# Redesigning a nanobody against a UPF0033 domain protein

The target is a UPF0033 domain-containing protein from Rhodospirillales.

Target sequence: MTIEKKHFLDITADVCPMTFVKTRLLIEKMSSGENAEIRLVGAEPIENVPASVRELGHTVLKIEPEEQDSKSGDNIVHLLTIHKN

Starting nanobody, numbered sequentially along the chain: QVQLQESGGGSVQAGGSLRLSCVASGSISSIFITDWYRQAPGKQRELVAGIYPGGVTLYGDFVKGRFTISRDNAKNTVYLQMDSLKPEDTAVYYCAAFGRGRGGRLRLYWGHGTQVTVSS

Predicted structure:
Amino acid sequence: MTIEKKHFLDITADVCPMTFVKTRLLIEKMSSGENAEIRLVGAEPIENVPASVRELGHTVLKIEPEEQDSKSGDNIVHLLTIHKN
Amino acid sequence: QVQLQESGGGSVQAGGSLRLSCVASGSISSIFITDWYRQAPGKQRELVAGIYPGGVTLYGDFVKGRFTISRDNAKNTVYLQMDSLKPEDTAVYYCAAFGRGRGGRLRLYWGHGTQVTVSS
């Protein structure tokens, strides 16, 4: 019943390496057992940010489109949910 | 494929210094983020330091000014100067790098680790 502390990061305006920098800073501030949601966009962050989380020993719970929206052109914002182990 | 090789680990007394090196080799077209991590027995792997484009550096809170990360791009080498070492710094230290592999795809690479042991 306890609501886990939830962190939020929006990196949709960032490009590599800032996507990576901000994600690592977020993880460093989390405690074991906490979750975070990360908004990201673009094929590169969508592939590489979750991969980096896994390589650091943490869990990717899900990654899914936030919504389908034609104003985004060919880019779809995704929500990545991670769990710090 | 990118290969990372750490060196410079070893045993020292508390208060001593070590300089770790991480040399990148192989099919590197660009490596631009390099981190040092450490893992002590029974503990989670934790970020020690990172160096990013533009000279941005990041240090774990436990570092408290004792370590310095630097880069020599001509040698594809990142250094971690560790001063004022404490027994709590005893761990395997890993180099990790983010770069573009063959085909331009971003990849995360890990070294095999180097042991650092600090005696009281």

Every structure and binding effect here is computed, and none is measured.

## Round 1: I33Y/L106P

Hypothetically, would I33Y/L106P make this nanobody worse at binding the target or better?

Prediction: Far better, and this variant becomes the parent, the design that further substitutions build on.

In CDR1, I33 touches target P17 and F20, whereas the longer tyrosine lies against R24. In CDR3, L106 meets target C16, E44 and N48; proline keeps N48 and trades the others for F20, A51 and S52. Its ring may stiffen the loop, but the whole binder shifts, and neither substitution can take sole credit.

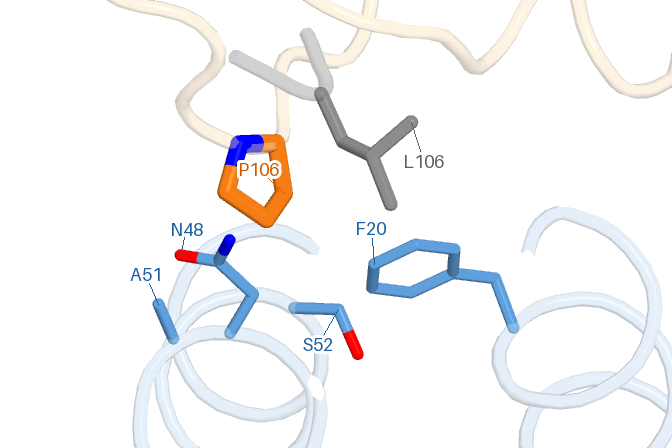
L106P beside target F20, N48, A51 and S52 (blue), with the old side chain (gray) overlaid on the pose of the new one (orange). Dashes in these pictures mark polar contacts in a single prediction; only those that persist from model to model count as bonds in the text.

## Round 2: Y52H/Y59F

Does Y52H/Y59F make the parent a better binder?

Prediction: Yes, it does, and both substitutions carry forward.

In CDR2, Y52 rests on target V21 and L25. The smaller histidine sits against P17 and V21 and hydrogen-bonds to target R24, as an unprotonated ring nitrogen can. Binder F59 only grazes target L25, where tyrosine has no steady contact. The pose shifts, and binder Y33 gains a hydrogen bond to target S52. These bonds plausibly outweigh the one lost between binder Y37 and target R24.

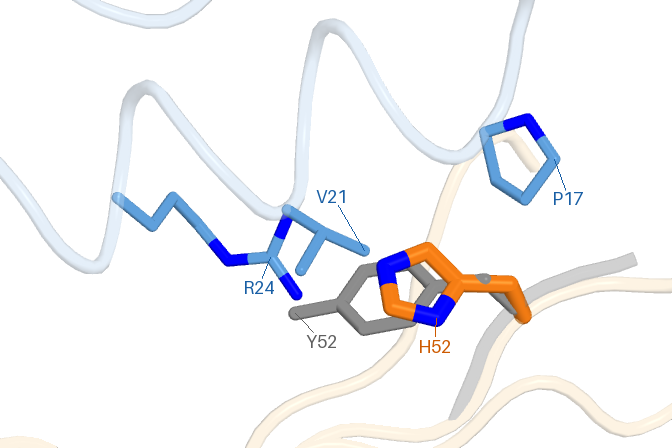
Y52H with target P17, V21 and R24, the old binder overlaid on the new pose.

## Round 3: H52V/F98L/L108N

If we introduce H52V/F98L/L108N, should we expect the binder to improve?

Prediction: No, expect a steep decline. The parent stays.

The variant cannot be placed reliably, so the clues come from the parent. Valine cannot reproduce H52's hydrogen bond to target R24. In CDR3, leucine replaces a ring spanning target F20, A51, S52 and E55, while polar asparagine replaces a leucine lying against target E55 and L56. Any of these could matter.

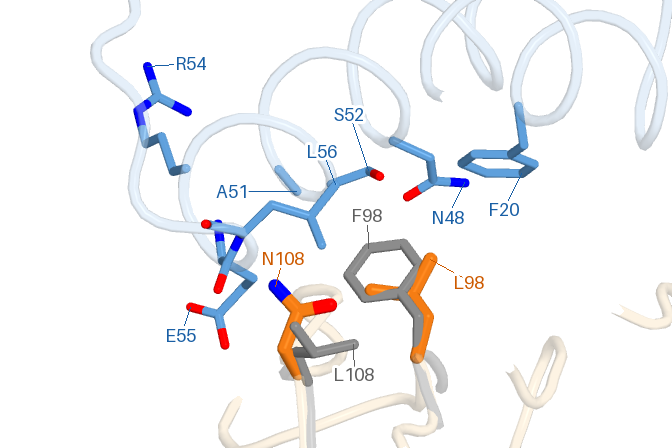
F98L/L108N overlaid on the parent's pose, near target F20, A51, S52, E55 and L56.

## Round 4: H52Y/G99V/L108M

What does H52Y/G99V/L108M do to affinity for the target?

Prediction: It sharply lowers the expected affinity, so the parent stands.

The restored Y52 touches target V21, R24 and L25 but lacks histidine's hydrogen bond. The binder moves, and its Y33 loses the bond to target S52, which may add to the cost. M108 holds target E55 but releases L56. CDR3 position 99 has no steady contact either way, though valine could restrict the loop.

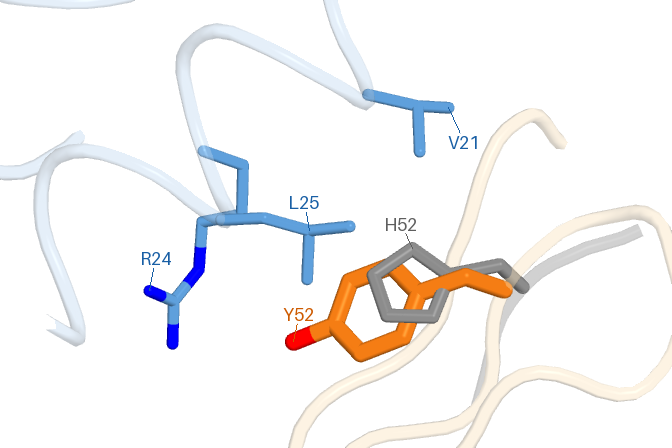
H52Y with target V21, R24 and L25, the old binder overlaid on the new pose.

## Round 5: L58M/L108M

With L58M/L108M, is binding to the target tightened or loosened?

Prediction: Seemingly neither, and the parent is retained.

In CDR2, L58 touches target V21, and the longer, flexible methionine also reaches R24 and L25. M108 mimics leucine, keeping the backbone hydrogen bond to target E55 and the contacts with E55 and L56. The extra reach brings no evident benefit here.

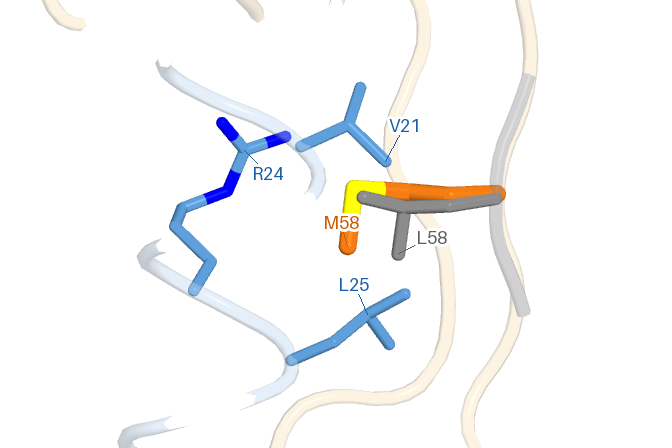
L58M beside target V21, R24 and L25.

## Round 6: P53T/L58M

If P53T/L58M were adopted, would it be worth keeping for binding purposes?

Prediction: Not especially; modelled binding barely changes, and the pair is set aside.

In CDR2, P53 has no steady partner, while threonine brushes target C16 and P17. M58 exchanges target V21 for R24 and L25, and binder V56 picks up M18 and V21. Losses may offset this: binder D35 and Y37 no longer nestle against target R24 and L56, and binder Q44 drops its hydrogen bond to target S32.

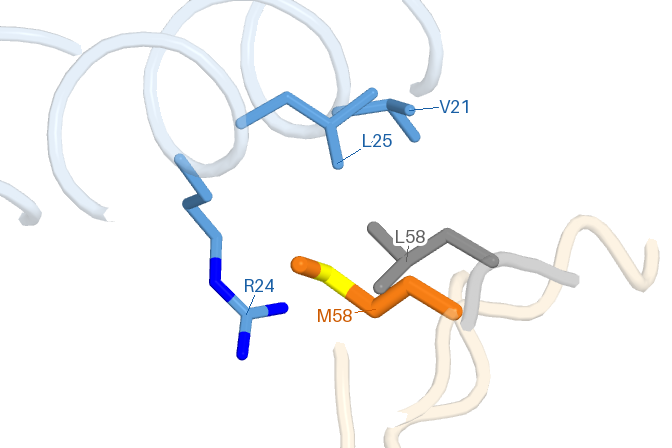
L58M with target V21, R24 and L25.

## Round 7: G50D/L58I

Would G50D/L58I make the parent worse at binding or better?

Prediction: Much worse, and neither substitution is kept.

In CDR2, G50 hardly reaches target R24, whereas aspartate forms a salt bridge with it. I58 adds target R24 and L25 to leucine's V21 contact. However, binder Y33 and D35 lose their packing against R24. D35 already offers that arginine a negative charge, so another acid may crowd the site and be costly to bury.

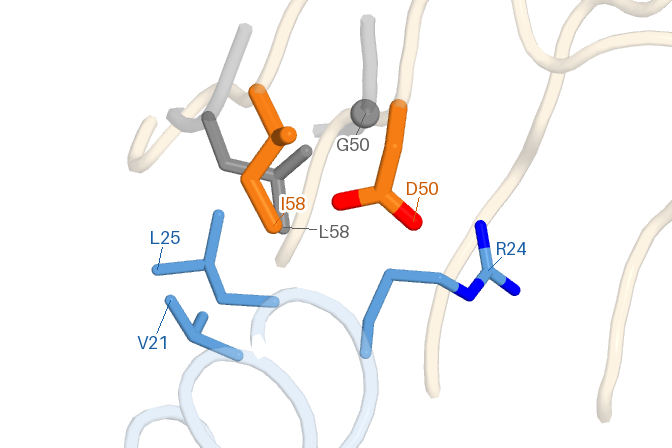
G50D/L58I beside target V21, R24 and L25.

## Round 8: P53T/L58M/L108M

Does P53T/L58M/L108M make a better binder?

Prediction: Yes, it does, and this is the new parent.

T53 settles against target P17, where proline has no steady contact. M58 again swaps target V21 for R24 and L25, and M108 keeps its hold on target E55 while leaving L56. Binder V56 gains target V21, and binder P106 gains E47. The pairs in rounds 5 and 6 make little difference, so the benefit seems to depend on the combination, for reasons the contacts do not settle.

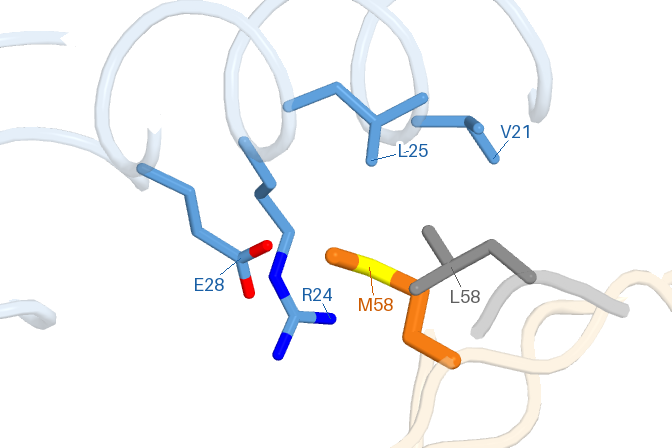
L58M among target V21, R24, L25 and E28.

## Round 9: F98Y/M108I

Should we expect improvement if we introduce F98Y/M108I?

Prediction: No, expect a large decline. The parent is unchanged.

No dependable pose emerges. Tyrosine adds a hydroxyl to the ring that fits against target F20, A51, S52 and E55, perhaps without room for it. Isoleucine branches near the backbone and could disturb position 108's hydrogen bond to target E55.

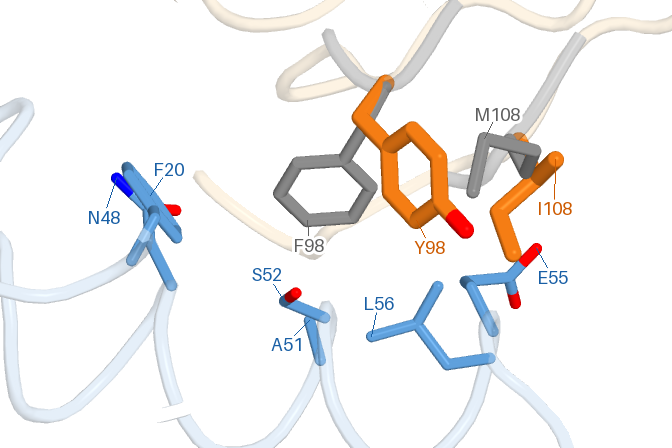
F98Y/M108I overlaid on the parent's pose, near target F20, A51, S52 and E55.

## Round 10: Y33R/D35F

What happens to affinity with Y33R/D35F?

Prediction: Computed affinity falls steeply, and the variant is dropped.

In the parent's CDR1, Y33 lies against target F20 and R24 and hydrogen-bonds to S52, while D35 forms a salt bridge with target R24. The variant has no trustworthy pose, but removing the acid and adding a positive charge probably makes this patch inhospitable to the target's arginine.

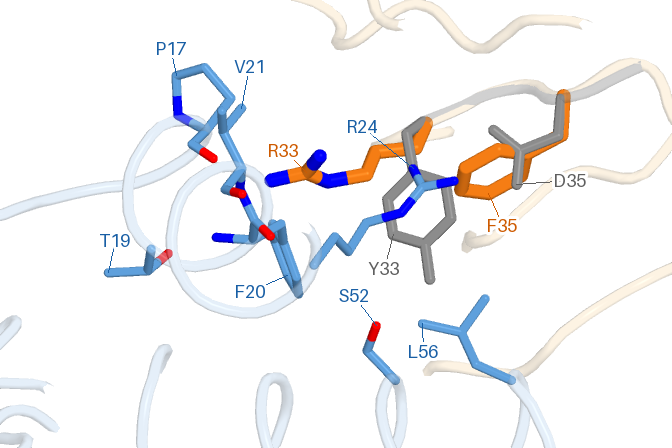
Y33R/D35F overlaid on the parent's pose, near target F20, R24 and S52.

## Round 11: F98A/R100N

Does F98A/R100N tighten binding or loosen it?

Prediction: Modelled binding loosens greatly, so the parent remains.

Alanine removes the broad ring beside target F20, A51, S52 and E55. Also in CDR3, neutral asparagine cannot preserve R100's salt bridge to target E47. Either loss could explain why the variant finds no convincing position on the target.

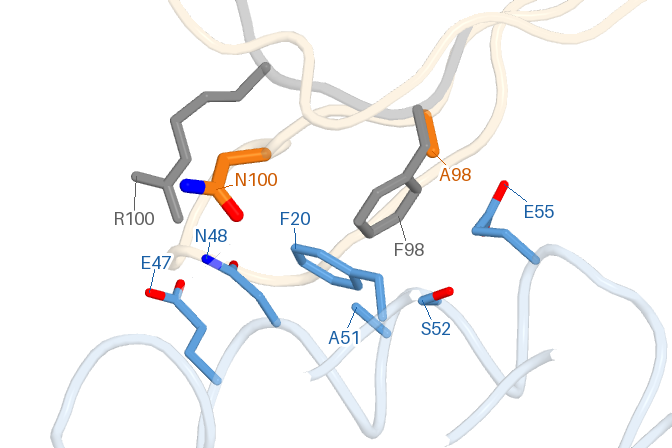
F98A/R100N overlaid on the parent's pose, near target F20, E47, A51, S52 and E55.

## Round 12: M58Y/R100I

Would M58Y/R100I be worth keeping for binding?

Prediction: No, expected binding declines sharply with it.

Y58 retains methionine's contact with target L25 but loses R24. I100 gives up the salt bridge to target E47 and merely skims N48. The binder shifts, breaking the hydrogen bonds from its Y33 and H52 to target S52 and R24, so the damage appears to spread beyond the substituted sites.

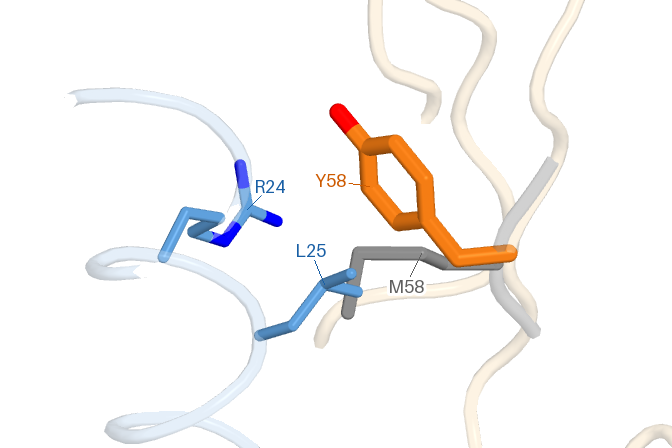
M58Y with target R24 and L25, the old binder overlaid on the new pose.

## Round 13: F32I/P106F

Hypothetically, would F32I/P106F leave binding worse or better?

Prediction: Worse, and the parent is kept.

In CDR1, F32 spans target C16, F20 and N48, while isoleucine reaches only F20. F106 adds target N48 to proline's contacts with E47 and A51, but binder T53 and V56 let go of target P17 and V21. Reduced coverage there may outweigh gains elsewhere, including new framework hydrogen bonds.

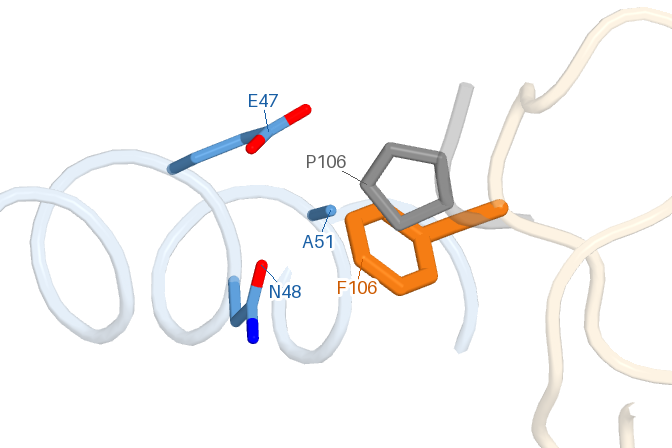
P106F beside target E47, N48 and A51.

## Round 14: F32I/F98Y/P106I

Does F32I/F98Y/P106I make the parent a better binder?

Prediction: No, a far worse one, which is discarded.

The bound arrangement is uncertain. In the parent, F32 and F98 both touch target F20, and P106 sits against target E47 and A51. Changing both rings while removing proline's constraint may disrupt this shared surface.

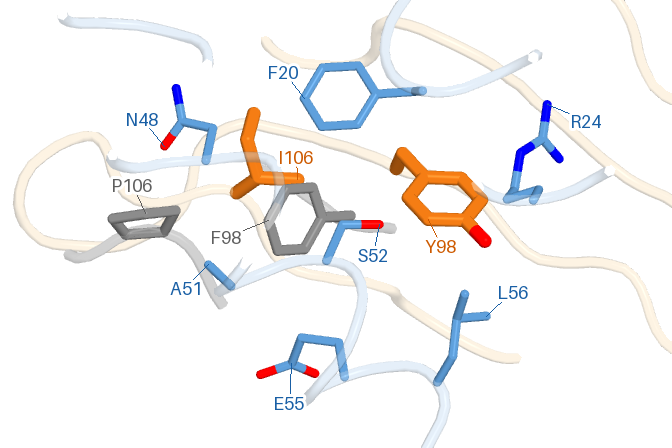
F98Y/P106I near target F20, N48, A51, S52 and E55.

## Round 15: H52Y/T53P/P106L

If we introduce H52Y/T53P/P106L, should the binder improve?

Prediction: No, expect a major decline. The parent holds.

Each substitution restores a starting residue. Y52 loses the hydrogen bond to target R24, P53 moves from target P17 to V21, and L106 trades target E47 and A51 for F20 and N48. Binder Y33 also loses its bond to target S52. The echo of round 4 suggests that histidine supports this polar arrangement.

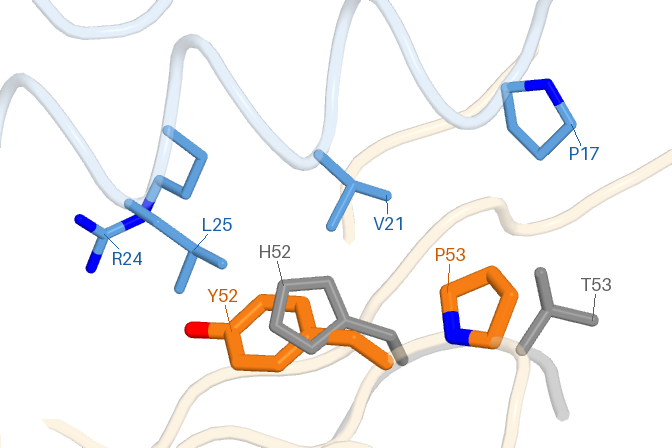
H52Y/T53P with target P17, V21, R24 and L25, the old binder overlaid on the new pose.

## Round 16: V56D/M108K

What does V56D/M108K do to affinity?

Prediction: It greatly lowers predicted affinity and is not adopted.

No reliable pose is found. Aspartate puts a charge where CDR2's V56 meets the target's hydrophobic V21, a likely penalty. Lysine might seem suited to target E55, which M108 lies against, but any attraction fails to rescue the pair.

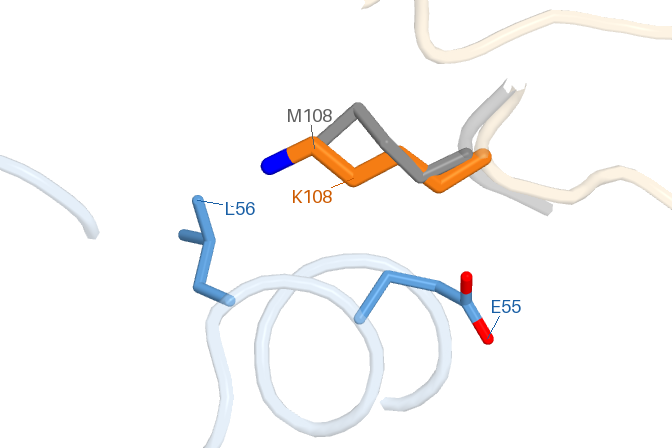
M108K overlaid on the parent's pose, near target E55 and L56.

## The design with I33Y/Y52H/P53T/L58M/Y59F/L106P/L108M

The best design comes from round 8 and includes the substitutions of rounds 1 and 2. It is predicted to bind far better than the starting nanobody, with a confidently modelled interface.

Final sequence: QVQLQESGGGSVQAGGSLRLSCVASGSISSIFYTDWYRQAPGKQRELVAGIHTGGVTMFGDFVKGRFTISRDNAKNTVYLQMDSLKPEDTAVYYCAAFGRGRGGRPRMYWGHGTQVTVSS

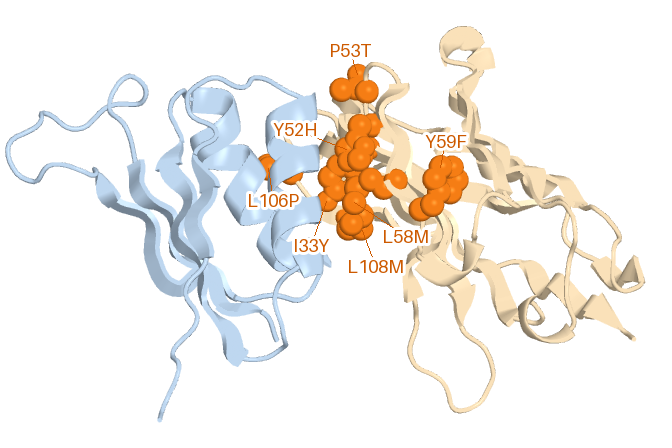
The final complex, with the target pale blue, the binder pale orange and the substituted side chains as orange spheres.

## What this target wants from a binder

The predictions favor a specific polar setting for target R24: an acid at binder position 35, a hydrogen-bonding histidine at 52, and a tyrosine at 33 that also bonds to target S52. Nearby, the binder's uncharged T53, V56 and M58 cover target P17, V21 and L25.

They also favor phenylalanines at binder positions 32 and 98 around target F20, arginine at 100 opposite target E47, compact proline at 106 beside target A51, and methionine or leucine at 108 against target E55.

Changes to avoid include replacing binder F98 or H52, stripping out the salt bridges, adding another acid beside target R24, and putting charges at binder positions 56 and 108. All of these appear alongside other substitutions, so their individual costs remain inferences.